# Designing a nanobody against the flagellar secretion chaperone FliS

Target, FliS from Bacillota: MAINNPYQQYKQNSINTATPAELTLMLYNGAIKFSLMAKMAMEEKNIEKTNEAILRAQAIVQELNMTLNMDYEISKEFRALYTFVLEKLLDANIQKKTSIIDDEVMPILEGMRDNWKLAIEEAKKPAGVQNVGSANAGV

Starting nanobody: QVQLQESGGGLVQAGGSLRLSCAVSGISLSLLSVYWYRQAPGKQRELVAIINTDDDTLYADSAKGRFTISRDNTKNTVYLQMDNLKPEDTAVYYCNARRLGKQYWGQGTQVTVSS

A model of the two together, with the target as the first chain:
């Protein structure tokens, strides 16, 4: 009985060949997903699902935080944002207050994800195209 | 300049189906995460379904197995297919789009499910 089918190998190969920026995008999407799962669980008044979803979102944001390369000045700002998100996920869970997710967590995560996605798409442009016109075509 | 317009609401009997549309203008739908909310009279607005920019979807427990969110980027429109409707699904349904920390709201479409 085959445990690894070709579809599973294809998904694993895509993850294994992803650039660090693509892996970061996957983490942003995961943090967003679990933050939204926590919001839905709060609306359903399901404490167990809320706690689980918050913990999973925090684990992902902590992974983002722990993998920062502090050699770059911008990484100080990313650390501050990740630290704030971690605190607000905790606050939302303690208070069971979906507005903290909506107003304080999601704008940061979605903003960072959207900017990261734009950076990845810009990096995929053909290497043989050099001038300003090619850069503008990618906008 | 970004505008959202919901349509497709109406009156339907229990067990029936409706397909809601959220037409987006002023920005490409491919750049947006789109959320469907609903609000029944006297109740808080609740999240029903989400489609993210990577087409991953999430559903509230009340919607799972009955509702399907999808997008058509060529029509710049998000859909909410609602099957096996129940009187408890009666509400105004709103689409909400999000990009770079900004939110955009439609005006809502009424769904009424009679028993």
């Amino acid at each position: 009985m085959a445990i690894n089918n070709p579809y599973q190998q294809y998904k694993q190969n895509s993850i294994n060949t992803a650039t660090p920026a693509e892996l970061t995008l996957m983490l942003y999407n995961g943090a967003i997903k679990f933050s939204l799962m926590a919001k839905m669980a709060m609306e359903e008044k399901n404490i167990e699902k809320t706690n689980e979803a918050i913990l999973r979102a925090q684990a992902i944001v902590q992974e983002l935080n722990m993998t920062l390369n502090m050699d770059y000045e911008i990484s100080k700002e990313f650390r501050a944002l990740y630290t704030f998100v971690l605190e607000k996920l905790l606050d939302a869970n303690i208070q069971k207050k979906t507005s903290i997710i909506d107003d304080e967590v999601m704008p940061i995560l979605e903003g960072m994800r959207d900017n990261w996605k734009l950076a990845i798409e810009e990096a995929k442009k053909p290497a043989g195209v050099q001038n300003v016109g090619s850069a503008n075509a990618g906008v | 300049q970004v505008q959202l317009q919901e349509s497709g609401g109406g009156l339907v009997q229990a067990g029936g189906s409706l397909r809601l549309s959220c037409a987006v203008s002023g920005i490409s739908l491919s750049l947006l995460s789109v959320y469907w909310y609903r609000q029944a009279p006297g109740k808080q607005r609740e999240l029903v379904a989400i489609i993210n920019t990577d087409d991953d979807t999430l559903y509230a427990d009340s919607a799972k197995g009955r509702f399907t969110i999808s997008r058509d980027n060529t029509k710049n429109t998000v859909y909410l297919q609602m099957d096996n409707l129940k009187p408890e699904d009666t509400a105004v349904y709103y689409c909400n789009a999000r990009r770079l920390g900004k939110q955009y709201w439609g005006q809502g479409t009424q769904v009424t499910v009679s028993s």

The site is a helical surface of FliS where hydrophobic L36, M37 and M40 lie among charged residues, including K33, K39, E44, K49, E110, R113 and D114. The nanobody meets it with all three CDR loops and part of its framework.

Nothing here is measured: structures and outcomes alike are computed predictions. Numbering is sequential along each chain, not by an antibody scheme. Every change is made to the best nanobody so far, called the current lead.

## Trial 1

Q: In CDR3, L100 rests against FliS D114 and makes a backbone hydrogen bond to it, while G101 grazes FliS P107. What follows from L to Q at position 100 and G to M at position 101?

A: The pair is predicted to be strongly deleterious. No reliable binding arrangement emerges, so contacts cannot show which change is responsible.

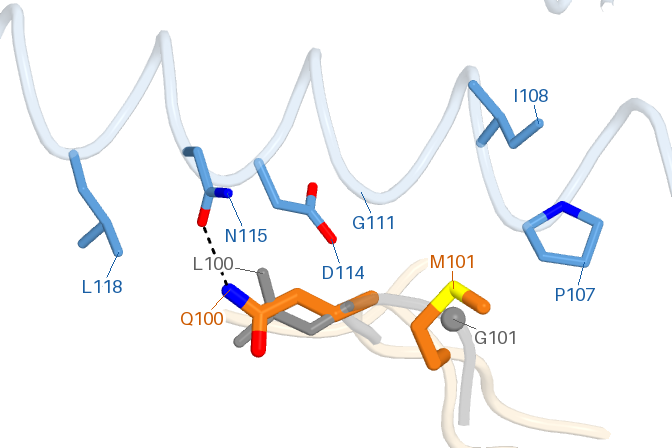
Changes to Q100 and M101 near FliS P107 and D114, with old side chains gray, new ones orange and target residues blue. Here and below, any dashes link polar atoms that lie close in one sampled model; the description keeps to bonds found in a majority of the models.

## Trial 2

Q: In CDR2, T53 brushes FliS R113 and K117, and D54 brushes FliS N29. What about T to K at position 53 with D to E at position 54?

A: This is a far poorer predicted binder. Its placement on FliS is uncertain, leaving the cause unexplained.

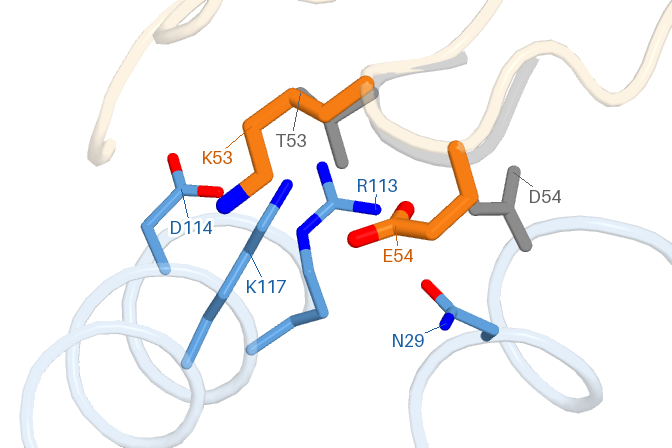
Changes to K53 and E54, overlaid on the earlier pose near FliS N29, R113 and K117.

## Trial 3

Q: S30 in CDR1 just reaches FliS K117. R98 in CDR3 lies against FliS E110, near the similarly charged FliS K39. How do S to A at position 30 and R to T at position 98 fare?

A: Together they are predicted to destabilize the complex. A30 has no lasting contact, and T98 still touches FliS E110. Any relief of charge repulsion is apparently outweighed.

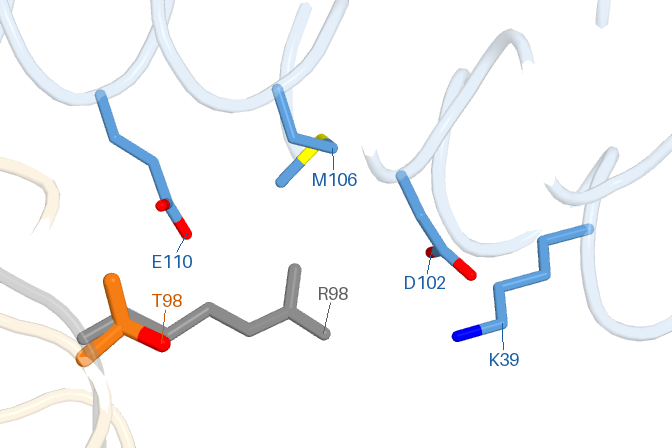
R to T at position 98, beside FliS K39 and E110.

## Trial 4

Q: With R98 still beside FliS K39 and E110, what does R to H at position 98 do alone?

A: It is predicted to be beneficial and enters the current lead. H98 settles against FliS D102. Nanobody Y35, L47 and D54 gain contacts with FliS K39, E43 and N29, respectively, while hydrogen bonds to FliS E110 and R113 and a contact with FliS K33 disappear. Mostly uncharged histidine may ease repulsion, but threonine is uncharged too, so the ring's fit may also matter.

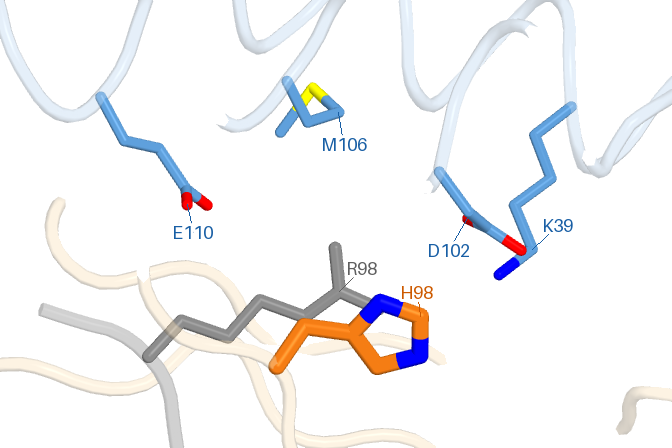
R to H at position 98, beside FliS K39, D102 and E110.

## Trial 5

Q: Y59 in CDR2 skims FliS M40 and E44, and R99 in CDR3 forms a salt bridge with FliS D114. What comes of Y to N at position 59 with R to G at position 99?

A: Strong destabilization is predicted. N59 and G99 only graze FliS M40 and D114, respectively, and nanobody H98 trades FliS D102 for E110. The lost salt bridge is a plausible cause, though neither change is isolated.

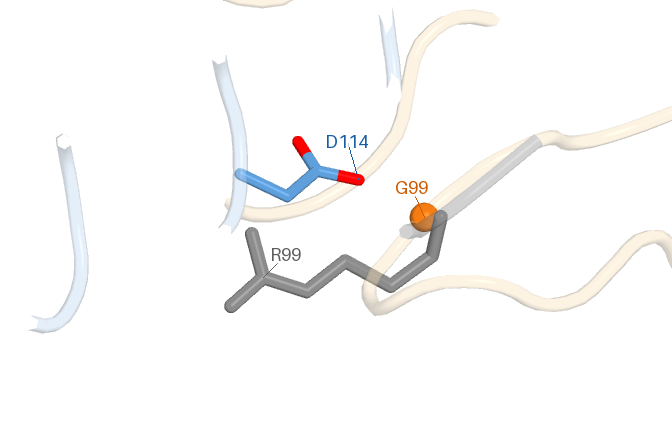
R to G at position 99 near FliS D114, with the old nanobody overlaid on the new pose.

## Trial 6

Q: Nanobody G101 lightly touches FliS P107. What is the effect of G to R at position 101?

A: The change is predicted to be deleterious. R101 lies against FliS P107 and hydrogen-bonds to the backbone of FliS D103, but nanobody D56 loses its packing against FliS K33. Glycine's smallness or backbone freedom may be worth more than the added contacts.

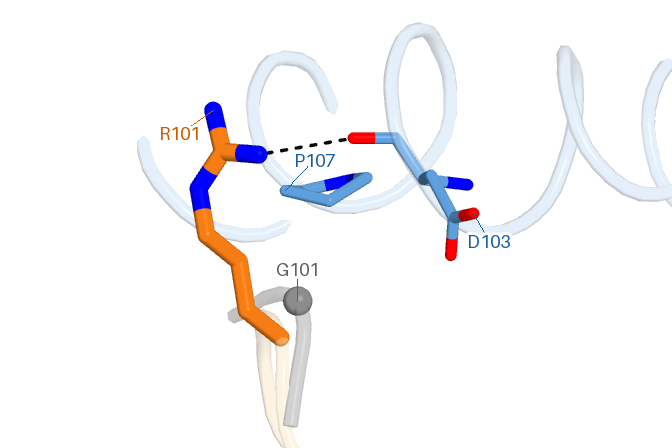
G to R at position 101, beside FliS D103 and P107.

## Trial 7

Q: Y35 in CDR1 sits against FliS L36 and K39, while N52 in CDR2 skims FliS I32, K33 and L36. What about Y to L at position 35 with N to S at position 52?

A: The result is a poorer predicted binder. L35 merely brushes FliS L36 and M40, S52 has no consistent partner, and nanobody L58 loses its hold on FliS L36. The smaller side chains probably cover the hydrophobic patch less well.

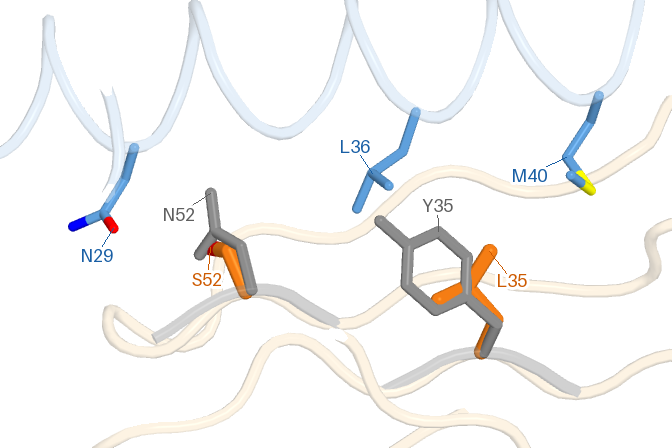
Changes to L35 and S52 near FliS L36 and M40, with the old nanobody overlaid on the new pose.

## Trial 8

Q: Nanobody Y35 again starts against FliS L36 and K39. How does Y to R at position 35 fare?

A: It is predicted to be highly deleterious, and no dependable pose results. A positive charge likely suits neither the target's leucine nor its lysine.

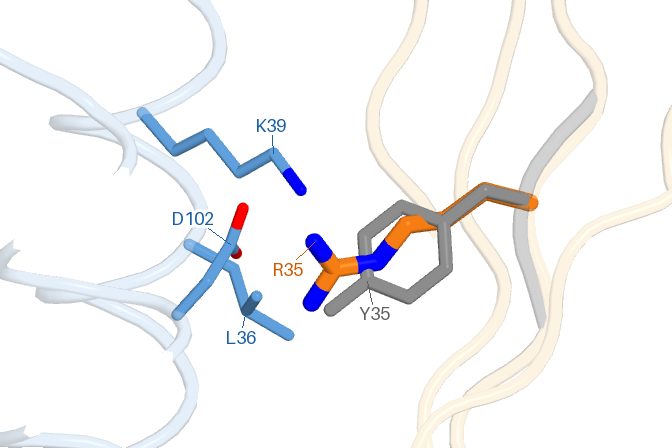
Y to R at position 35, overlaid on the earlier pose near FliS L36 and K39.

## Trial 9

Q: In CDR3, R99 pairs with FliS D114 and G101 grazes FliS P107. What follows from R to S at position 99 and G to Q at position 101?

A: These changes are predicted to destabilize the complex greatly. Q101 hydrogen-bonds to the backbone of FliS P107, but S99 scarcely reaches FliS D114, and nanobody H98 leaves FliS D102. The resemblance to trial 5 suggests that the salt bridge helps position CDR3.

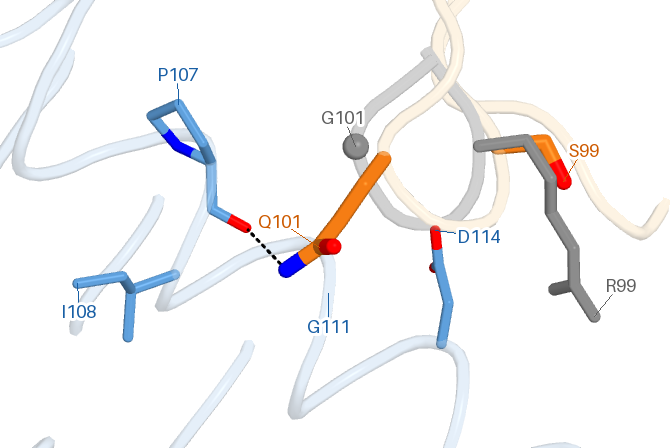
Changes to S99 and Q101 near FliS P107 and D114, with the old nanobody overlaid on the new pose.

## Trial 10

Q: In CDR2, N52 skims FliS I32, K33 and L36, and T53 brushes FliS R113. What do N to I at position 52 and T to R at position 53 do?

A: They give a better predicted binder, which becomes the current lead. I52 nestles against FliS K33 and L36. R53 forms salt bridges with FliS E110 and D114, despite the nearby positive FliS R113. Hydrophobic coverage and charge pairing may both help, but their shares are unknown. Lysine at position 53 appears in trial 2's far poorer variant, so positive charge there is no guarantee.

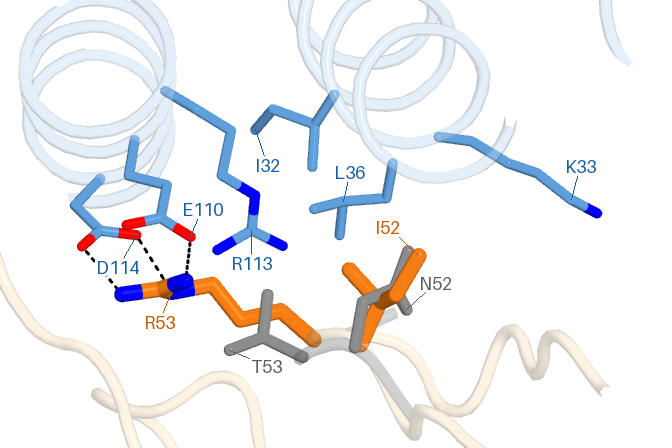
Changes to I52 and R53, beside FliS K33, L36, E110 and D114.

## Trial 11

Q: Nanobody G101 now grazes FliS D102 and P107. What comes of G to Y at position 101?

A: The prediction is that it destabilizes the complex. Y101 leans on FliS P107, while nanobody D54 loses a salt bridge with FliS R113. As in trial 6, bulk here may disturb contacts elsewhere.

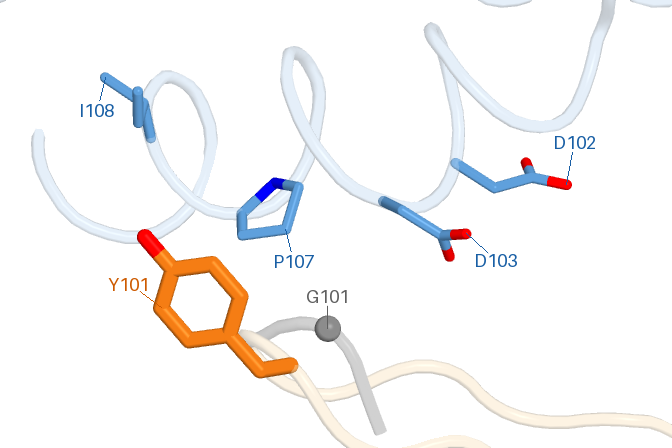
G to Y at position 101, beside FliS D102 and P107.

## Trial 12

Q: S33 in CDR1 hydrogen-bonds to FliS E110, and Y59 in CDR2 skims FliS M40. How do S to D at position 33 and Y to Q at position 59 fare?

A: The pair is predicted to be deleterious. Q59 keeps the light contact. D33 pairs with FliS R113 but sits near negative FliS E110, and nanobody R53 and D54 lose their bridges to FliS E110 and R113, respectively. The added acid may upset this charge network.

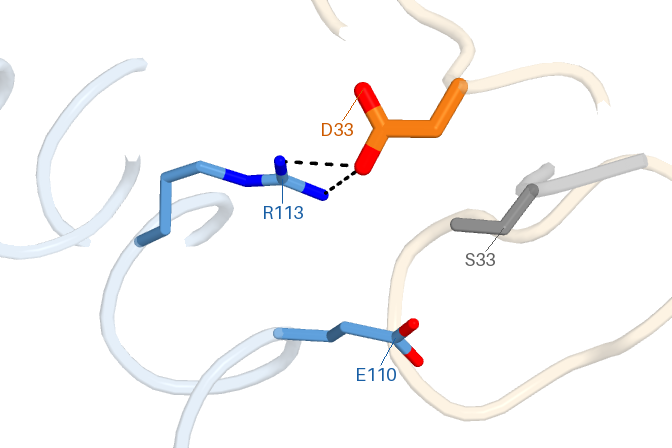
S to D at position 33, beside FliS E110 and R113.

## Trial 13

Q: Nanobody I52 rests on FliS K33 and L36, while G101 brushes FliS D102 and P107. What about I to R at position 52 with G to F at position 101?

A: A much poorer predicted binder results, with no trustworthy placement. Positive charge beside FliS K33, bulk at position 101, or both could be responsible.

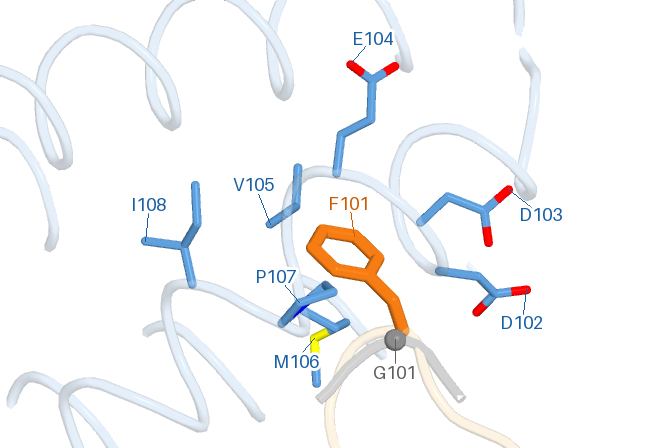
G to F at position 101, overlaid on the earlier pose near FliS D102 through I108.

## Trial 14

Q: Nanobody Y35 lies against FliS L36, and G101 skims FliS D102 and P107. What follows from Y to W at position 35 and G to L at position 101?

A: The combination is predicted to be severely deleterious. The pose is too uncertain to read, although either larger side chain could crowd the interface.

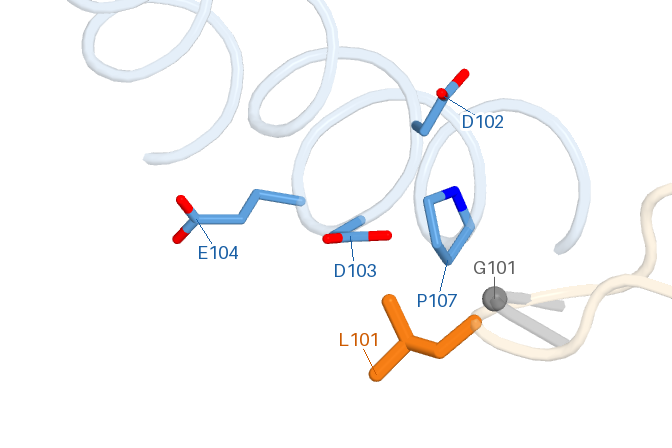
G to L at position 101, overlaid on the earlier pose near FliS D102 and P107.

## Trial 15

Q: L32 in CDR1 has no lasting target contact. D54 in CDR2 hydrogen-bonds to FliS N29 and forms a salt bridge with FliS R113. What do L to P at position 32 and D to N at position 54 do?

A: They are predicted to stabilize the complex, and both join the current lead. P32 likewise lacks a steady partner, and N54 rests against FliS N29 without the salt bridge. These contacts do not explain the gain; proline might stiffen CDR1, but neither change is tested alone.

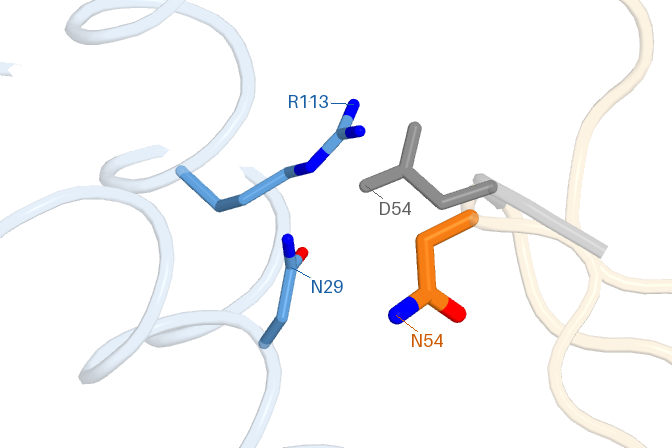
D to N at position 54, beside FliS N29 and R113.

## Trial 16

Q: L58 in CDR2 lies across FliS K33, L36, M37 and M40, while nanobody G101 now has no consistent contact. How do L to E at position 58 and G to R at position 101 fare?

A: They are predicted to be strongly deleterious, and no reliable pose remains. R101 is already unfavorable in trial 6, and a charge on the hydrophobic patch probably adds to the cost.

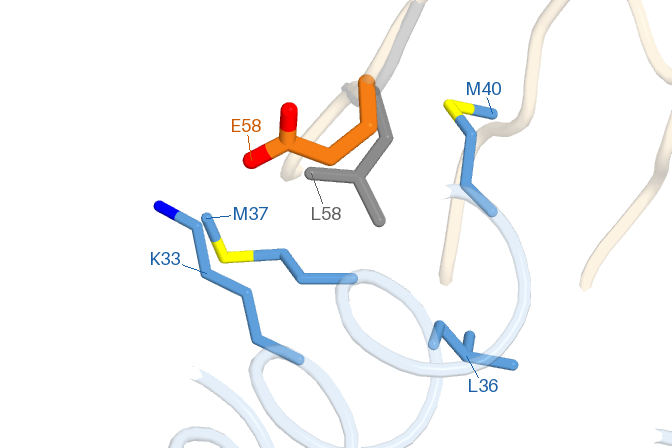
L to E at position 58, overlaid on the earlier pose near FliS K33, L36, M37 and M40.

## The final design

The best design comes from trial 15 and is a far better predicted binder than the start. It carries P32, I52, R53, N54 and H98.

Final nanobody: QVQLQESGGGLVQAGGSLRLSCAVSGISLSLPSVYWYRQAPGKQRELVAIIIRNDDTLYADSAKGRFTISRDNTKNTVYLQMDNLKPEDTAVYYCNAHRLGKQYWGQGTQVTVSS

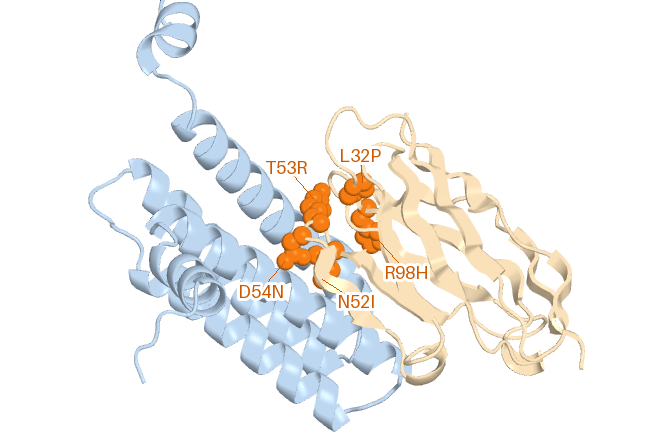
The final complex, with FliS pale blue, the nanobody pale orange and side chains that differ from the start as orange spheres.

## What FliS wants from a binder

The predictions favor hydrophobic coverage of the patch around FliS L36 and M40, supplied by nanobody Y35, L47, I50, I52 and L58. Around it they favor polar partners: nanobody R53 for FliS E110 and D114, the acids D56 and D61 for FliS K33 and K49, and hydrogen-bonding Y37 for FliS K39. At position 98 they prefer histidine, resting against FliS D102.

They also favor keeping nanobody Y35, R99 and G101, since every variant replacing one is a poorer predicted binder, although R99 is never changed alone. They argue against charge on the hydrophobic patch, an extra acid beside FliS E110, and bulk at position 101, even when it adds contacts.